Side-chain swaps in a nanobody against a tetratricopeptide repeat protein

The target is a tetratricopeptide repeat protein from Bacteroidales.

Target sequence: METIRQLINDNKTDEALRLLNEYIKKNASDDEAFYLRGNVYRKMGDIRQALNNYLTAMELNPDSPAQTAYNAQIKILDFYNKDMFNH

Starting nanobody sequence: QVQLQESGGGLVQAGGSLRLSCAASEHSSSLARVGWFRQAPGKEREFVAAIILLVDRTYYADSVKGRFTISRDNAKRTQYLQMSSLKPEDTAVYYCAAAGDVSRYTRPENYDYWGQGTQVTVSS

Modelled complex:
């Protein structure tokens, strides 16, 4: 997991995703792995996959930081929608 | 101000089906989830189902899994609860509820907007 966190921080999203997919195949109940895969998809711009991974993390662990990450994406989407009218 | 309106309740025989509707006002673009709750006389409101609107992910109480289906129609800002294989124990006032975030979706206190309720009565 620490190696995967470093890859994400270094913006090496393709490699991080491959390692997370392998890890999850063997560790399907690890909520942190889904949270990290959500972060990878978010950095890649795949918001639907990011949100789905965050939801899986929250189902496995209600205290996952994925709840905060999901709700931050909602606020970003709401902000751009409301700000399109130039106040 | 989000306004929610339920419809589709009524009297049905055991084994029957009903579809409830929950329409949201045009001002509801910031909603993140819709939930359905029910309340029988003398009991607390209990969770029935929820849908996460951005991804269409659905959740159900164990007591209704396999019998109830939640869905939505984006064009009409309407969510549906399809109820099948109804039992007398399903008799309750059904409420739709909505919230602007994803949190513990089974808790009534985590919903900001509520409809007035629609009665479902299942006779034996």
């Amino acid at each position: 997991m620490e190696t995967i966190r470093q890859l994400i921080n270094d913006n090496k999203t393709d490699e991080a995703l491959r390692l997370l997919n392998e890890y999850i195949k063997k560790n399907a109940s690890d909520d942190e792995a889904f949270y990290l895969r959500g972060n990878v998809y978010r950095k890649m711009g795949d918001i639907r996959q990011a949100l789905n991974n965050y939801l899986t993390a929250m189902e496995l662990n209600p205290d996952s930081p994925a709840q905060t990450a999901y709700n931050a994406q909602i606020k970003i989407l709401d902000f751009y929608n409301k700000d399109m009218f130039n106040h | 101000q989000v306004q929610l309106q339920e419809s589709g309740g009524g009297l049905v025989q055991a084994g029957g089906s009903l579809r409830l509707s929950c329409a949201a006002s045009e001002h509801s673009s910031s909603l993140a989830r819709v939930g359905w709750f029910r309340q029988a006389p003398g009991k607390e409101r209990e969770f029935v189902a929820a849908i996460i609107l951005l991804v269409d992910r659905t959740y159900y109480a164990d007591s209704v899994k396999g019998r109830f289906t939640i869905s939505r129609d984006n064009a009409k800002r309407t969510q549906y609860l399809q109820m099948s294989s109804l039992k007398p124990e399903d008799t309750a006032v059904y409420y739709c509820a909505a919230a602007g975030d994803v949190s513990r979706y089974t808790r009534p206190e985590n919903y900001d907007y509520w409809g007035q309720g629609t009665q479902v009565t299942v006779s034996s």

All structures and binding effects described here are computed predictions, and none has been measured.

Step 1 makes the swaps R57->N + S103->D in the starting nanobody, the first parent. With these in place, the binder is predicted to underperform the parent. In the binder's CDR2 loop, R57 forms a salt bridge with target E59, lies against L55, and hydrogen bonds to T56 and the backbone of N52. Binder S103, in CDR3, only grazes target Q67. The variant cannot be placed reliably, so its contacts are unknown. Asparagine lacks arginine's reach and charge, which is a plausible cause, although the aspartate may contribute.

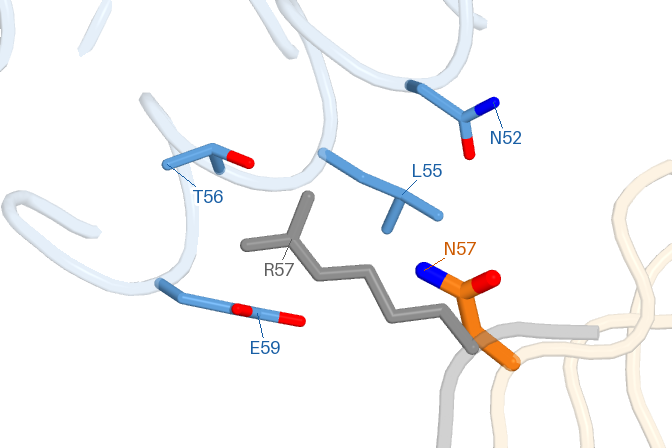
R57->N beside target N52, L55, T56 and E59, with the old side chain gray, the new one orange and target residues blue. Throughout, dashed lines are the polar contacts of just the one model drawn; the discussion ignores those that don't recur across predictions.

Step 2 tries L54->V + G100->R, and predicted binding weakens. In the parent, L54 of CDR2 rests against target L51 and L77, while G100 of CDR3 just brushes target I74. The model finds no dependable arrangement for the variant. Valine may be too short to reach the leucines, or arginine too bulky for the space around the glycine.

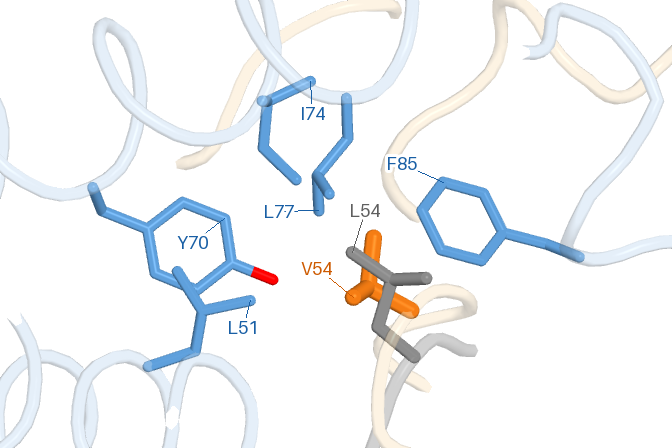
L54->V with target L51, Y70, I74, L77 and F85.

Step 3 introduces S28->T + A32->H in CDR1, and predicted affinity for the target is improved. Where A32 scarcely reached target I74, H32 packs against I74, D78 and M84 and hydrogen bonds to D78. Binder position 28 makes no lasting contact in either form, and binder L54 loses its contact with target L77. Histidine is the likelier source of the gain, since its ring offers both a packing surface and a hydrogen bond donor for a carboxylate. This variant becomes the parent.

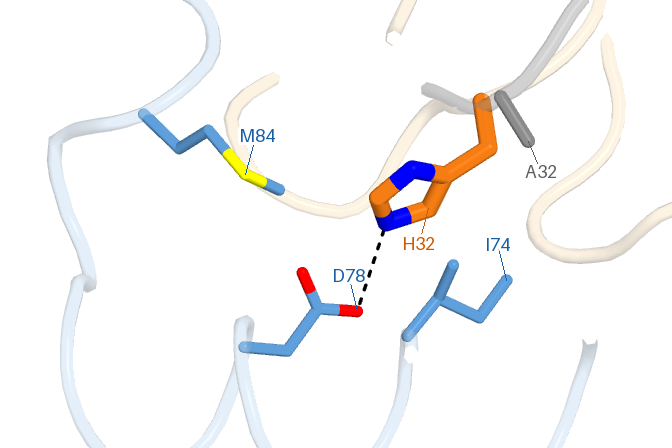
A32->H with target I74, D78 and M84.

In step 4, the Y59->L + D101->Y variant looks, in the model, like a far worse binder than the parent. Binder Y59 both lies against target E59 and hydrogen bonds to it, whereas binder D101 only skims target N71 and I74. No trustworthy complex emerges for the variant. A leucine side chain cannot supply that hydrogen bond, and a tyrosine at 101 might crowd the target helix, so either swap could be responsible.

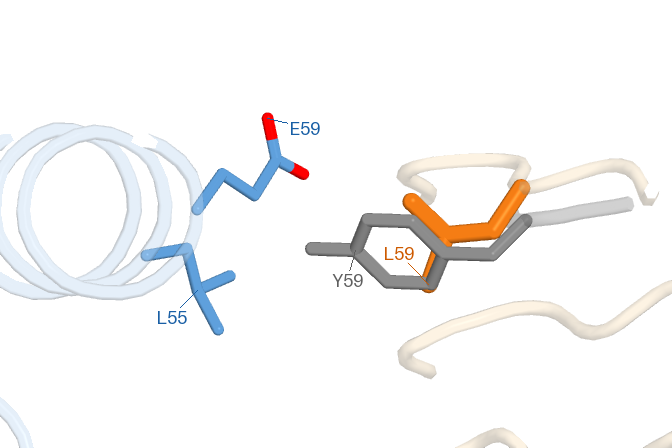
Y59->L with target L55 and E59.

Step 5 applies H32->A + R33->M, which according to the structural model leaves binding about the same. Alanine gives up the histidine's contacts with target D78 and M84 and hardly meets I74. Binder position 33 has no steady contact as either residue, but binder D101 now settles against target N71. That contact, or an indirect benefit of methionine, may offset the missing ring. The parent is retained, with H32 and R33.

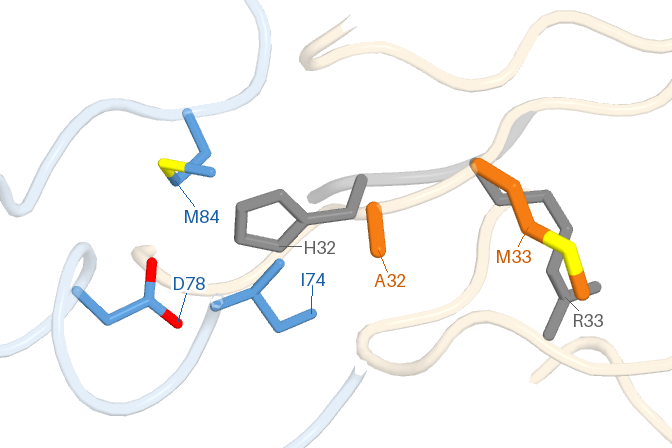
H32->A + R33->M with target I74, D78 and M84.

In step 6 the binder is changed by G100->H + N110->S, and what follows is a predicted enhancement of binding. Like the glycine before it, H100 only brushes target I74, and binder position 110 has no persistent contact before or after. The contacts do not explain the gain, though an effect on the shape of CDR3 is possible. Both swaps pass into the new parent.

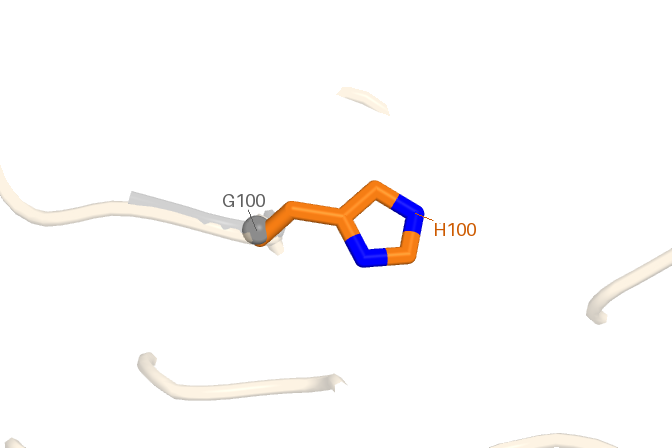
G100->H, with no target residue near enough to be drawn.

Step 7 puts I52->P + Y59->F in place, and the binder is predicted to underperform the parent by a wide margin. P52 keeps the isoleucine's contact with target L55. F59 packs against target L55 and E59 but has no hydroxyl to bond with the glutamate. The backbone hydrogen bond between binder V55 and target R48 also disappears, perhaps because proline distorts CDR2. Packing alone appears unable to replace these polar links.

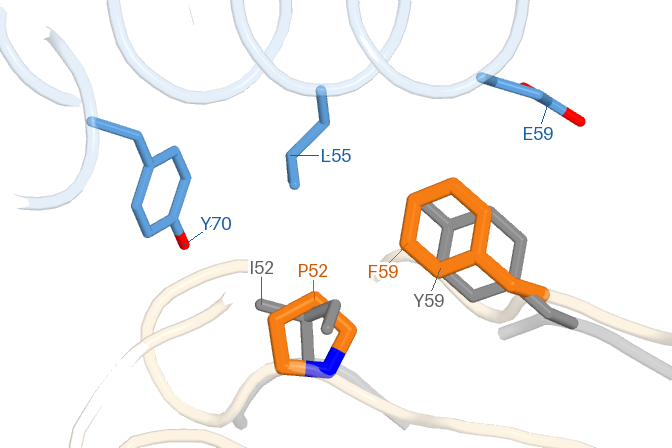
I52->P + Y59->F with target L55, E59 and Y70.

With I52->V + R57->S in step 8, computed binding weakens sharply. Both parent residues lean on target L55, and the arginine also bonds to target N52, T56 and E59. The variant's position on the target is too uncertain to read contacts from. Shortening both side chains would probably uncover L55, and serine cannot form the salt bridge. As in step 1, the result suggests that R57 matters without isolating it.

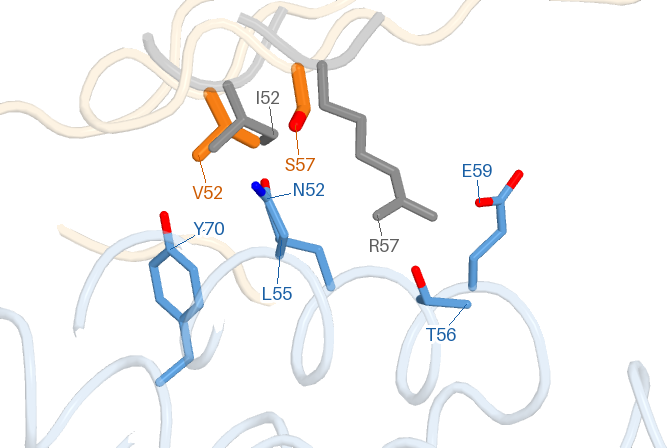
I52->V + R57->S with target N52, L55, T56, E59 and Y70.

After Y59->F + S103->A in step 9, expected affinity is reduced. F59 still lies against target E59, but the hydrogen bond is gone. A103 grazes target Q67, as the serine did, and now N71 as well. Since phenylalanine is tyrosine without its hydroxyl, the missing bond is the clearest explanation, although a cost from alanine cannot be excluded.

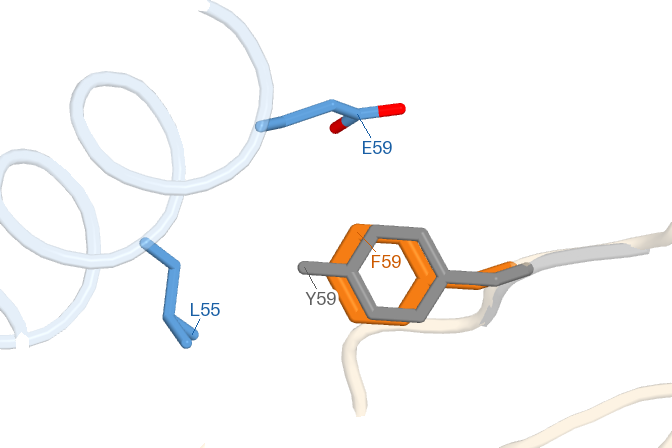
Y59->F with target L55 and E59.

In step 10, the modelled H32->A + S110->N variant looks like a much worse binder than the parent. H32 packs against target I74 and hydrogen bonds to D78, while alanine keeps only a faint touch on I74. Binder position 110 makes no stable contact either way. The drop contrasts with step 5, where the same histidine was removed, suggesting that the accompanying swap or the surrounding sequence affects the net cost.

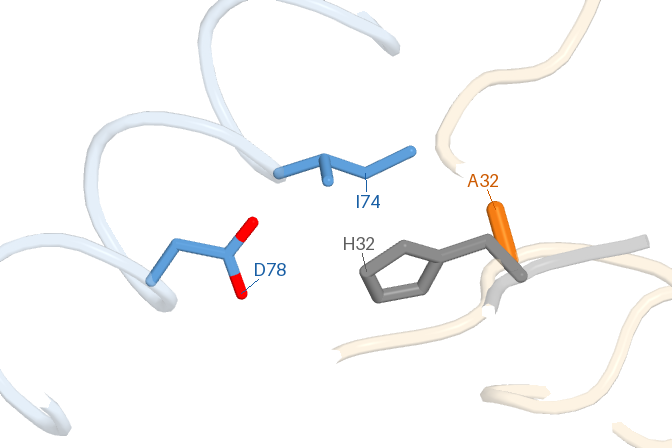
H32->A with target I74 and D78.

Step 11 tests S30->D + S103->R, which according to the model greatly decreases binding. Both serines had only glancing contacts. Now D30 presses against target D78, R103 lies along target Q67 and N71, and binder S29 reaches target N81. However, binder V102 loses its packing with target M58 and its backbone hydrogen bond to N71. The arginine may displace CDR3, and the aspartate brings like charges together. Added contact need not be favorable contact.

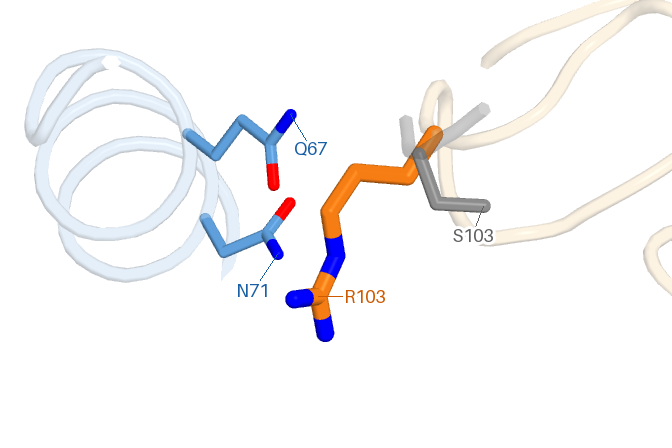
S103->R with target Q67 and N71.

Step 12 changes the binder by R33->M + S103->G, and the computed result is stronger binding. Neither residue at 33 engages the target steadily, and G103, like serine, only skims target Q67. Elsewhere, binder R57 gains a hydrogen bond to target N52, while binder V102 loses contact with target M58. Glycine may let CDR3 relax, or methionine may help indirectly, which would also fit step 5. Both swaps are carried forward in the new parent.

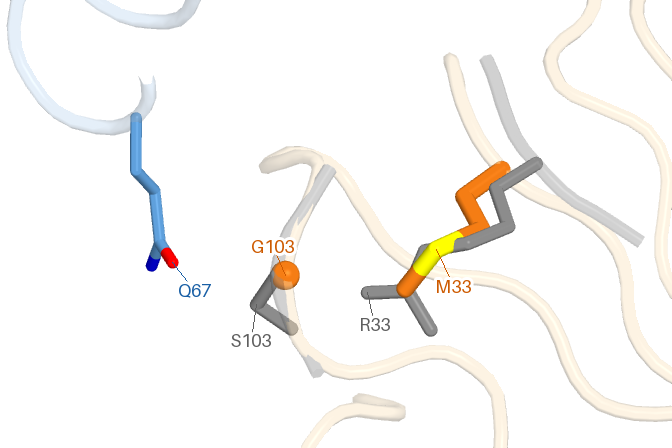
R33->M + S103->G with target Q67.

With T28->S + H32->A in place in step 13, the binder is expected to fall short of the parent. Alanine forfeits the hydrogen bond to target D78 and the close packing with I74 and D78, while binder position 28 remains uninvolved. Binder V102 regains target M58, evidently without making up the difference. This reversal of step 3 supports the value of that pair, most plausibly through the histidine.

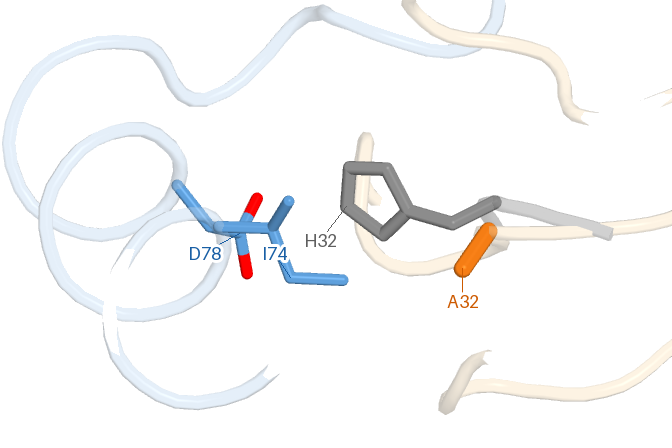
H32->A with target I74 and D78.

With L31->I + D101->E in step 14, predicted binding holds steady. Binder position 31 has no regular target contact as either residue. D101 packs against target N71 and forms a salt bridge with K75, whereas the longer E101 keeps only the packing. The bridge may therefore be worth little, as is common for charge pairs exposed to water. The parent stays as it is.

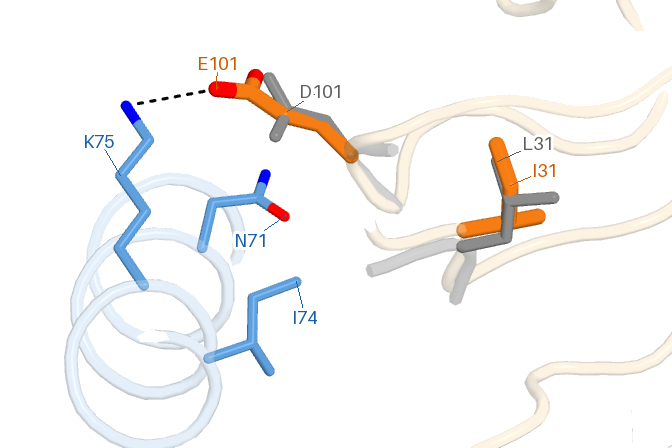
L31->I + D101->E with target N71, I74 and K75.

After V34->L + D101->E in step 15, computed affinity is essentially unchanged. Glutamate again keeps target N71 and loses the bridge to K75, and neither residue at binder position 34 holds a target contact. Binder L54 also slips away from target L51 without an evident net penalty. Position 101 thus seems to accept either acid, but neither swap is kept.

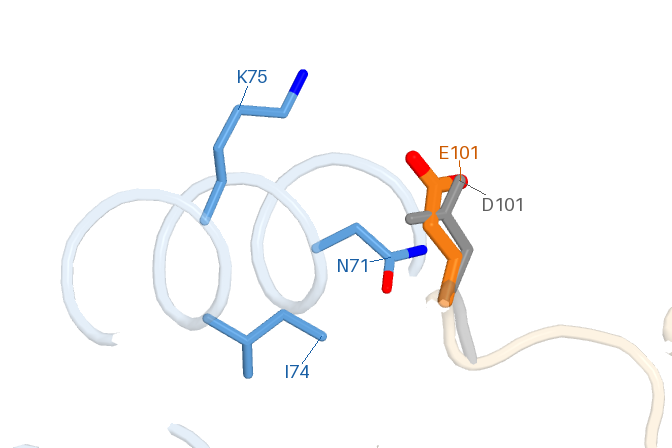
D101->E with target N71, I74 and K75.

In step 16, the Y59->Q + R104->H variant is predicted to be a worse binder than the parent. Q59 preserves the hydrogen bond to target E59 but not the tyrosine's packing. H104 rests against target P62 as the arginine did, and binder R57 loses the bond to target N52 gained in step 12. Read alongside step 9, this suggests that binder position 59 needs both ring and hydroxyl, although the swap at 104 may share the cost.

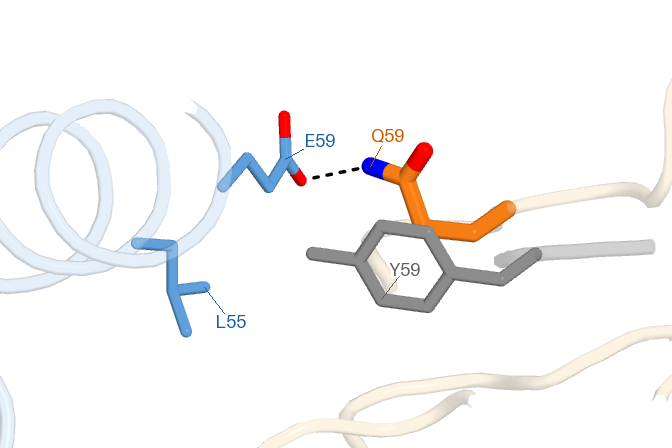
Y59->Q with target L55 and E59.

Step 17 makes the swaps S30->N + H32->N, which in the structural model decrease binding. Binder position 30 only grazes target D78 before and after. N32 still packs against target I74, but it neither packs against D78 nor bonds to it. Asparagine can donate hydrogen bonds, so the inference is that polarity alone is insufficient and that histidine's size and geometry let it span both target residues.

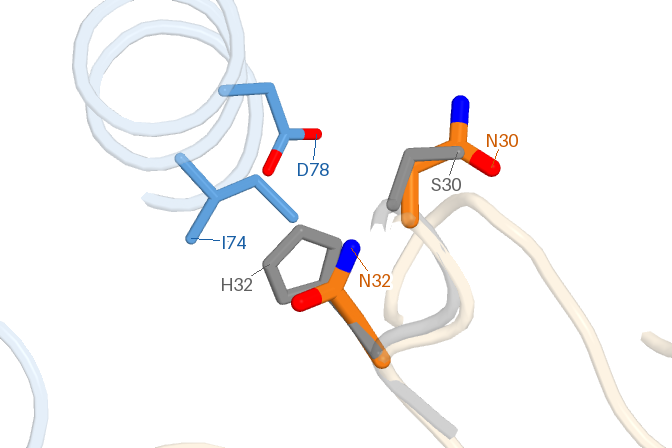
S30->N + H32->N with target I74 and D78.

In step 18 the binder is changed by H100->Y + V102->L, and a large impairment of binding is predicted. L102 retains the valine's packing with target Y70 and backbone hydrogen bond to N71, and adds contacts with target L55 and M58. Y100 still brushes target I74 but no longer K75, and binder R57 loses a hydrogen bond to target N52. These changes hardly explain so large a drop, though the bulkier side chains may disturb how the binder sits.

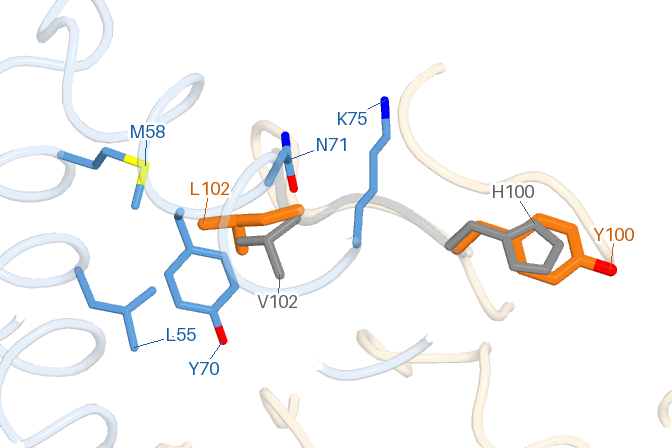
H100->Y + V102->L with target L55, M58, Y70, N71 and K75.

The best design overall is the parent made in step 12, which carries S28->T + A32->H + R33->M + G100->H + S103->G + N110->S. It is predicted to bind far better than the starting nanobody, and its interface is modelled with moderate confidence.

Final sequence: QVQLQESGGGLVQAGGSLRLSCAASEHTSSLHMVGWFRQAPGKEREFVAAIILLVDRTYYADSVKGRFTISRDNAKRTQYLQMSSLKPEDTAVYYCAAAHDVGRYTRPESYDYWGQGTQVTVSS

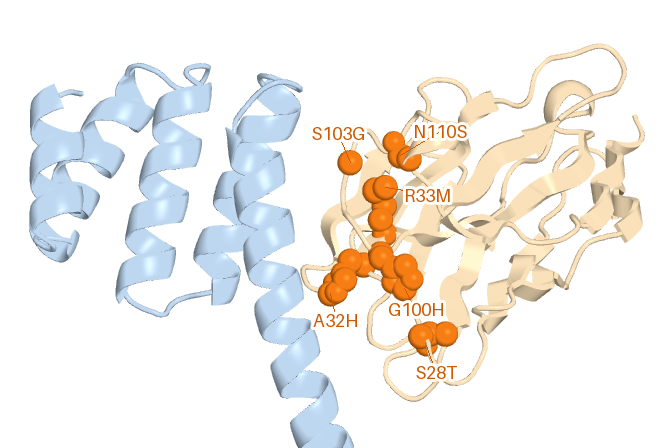
The whole final complex, with the target pale blue, the binder pale orange and side chains that differ from the start as orange spheres.

Against this target, the predictions favor side chains that pack and hydrogen bond at once. The binder's H32 spans target I74 and D78, its R57 reaches target N52, L55, T56 and E59, and its Y59 offers target E59 both a ring and a hydroxyl. Aliphatic residues support them, with binder I52 against target L55, binder L54 and V55 against target L51, and binder V102 against target Y70 while its backbone bonds to N71. Either acid appears acceptable at binder position 101, beside target N71. The favored design also has T28, M33, H100, G103 and S110, which make little or no direct contact.

The predictions disfavor designs that shorten binder R57 or L54, remove the ring or hydroxyl of Y59, or put proline at 52, and they usually disfavor replacing H32. They also argue for caution with arginine or tyrosine at binder position 100, tyrosine at 101, extra bulk at 102 or 103, and an acid facing target D78. Because every step pairs two swaps, these preferences are inferences from the combined results.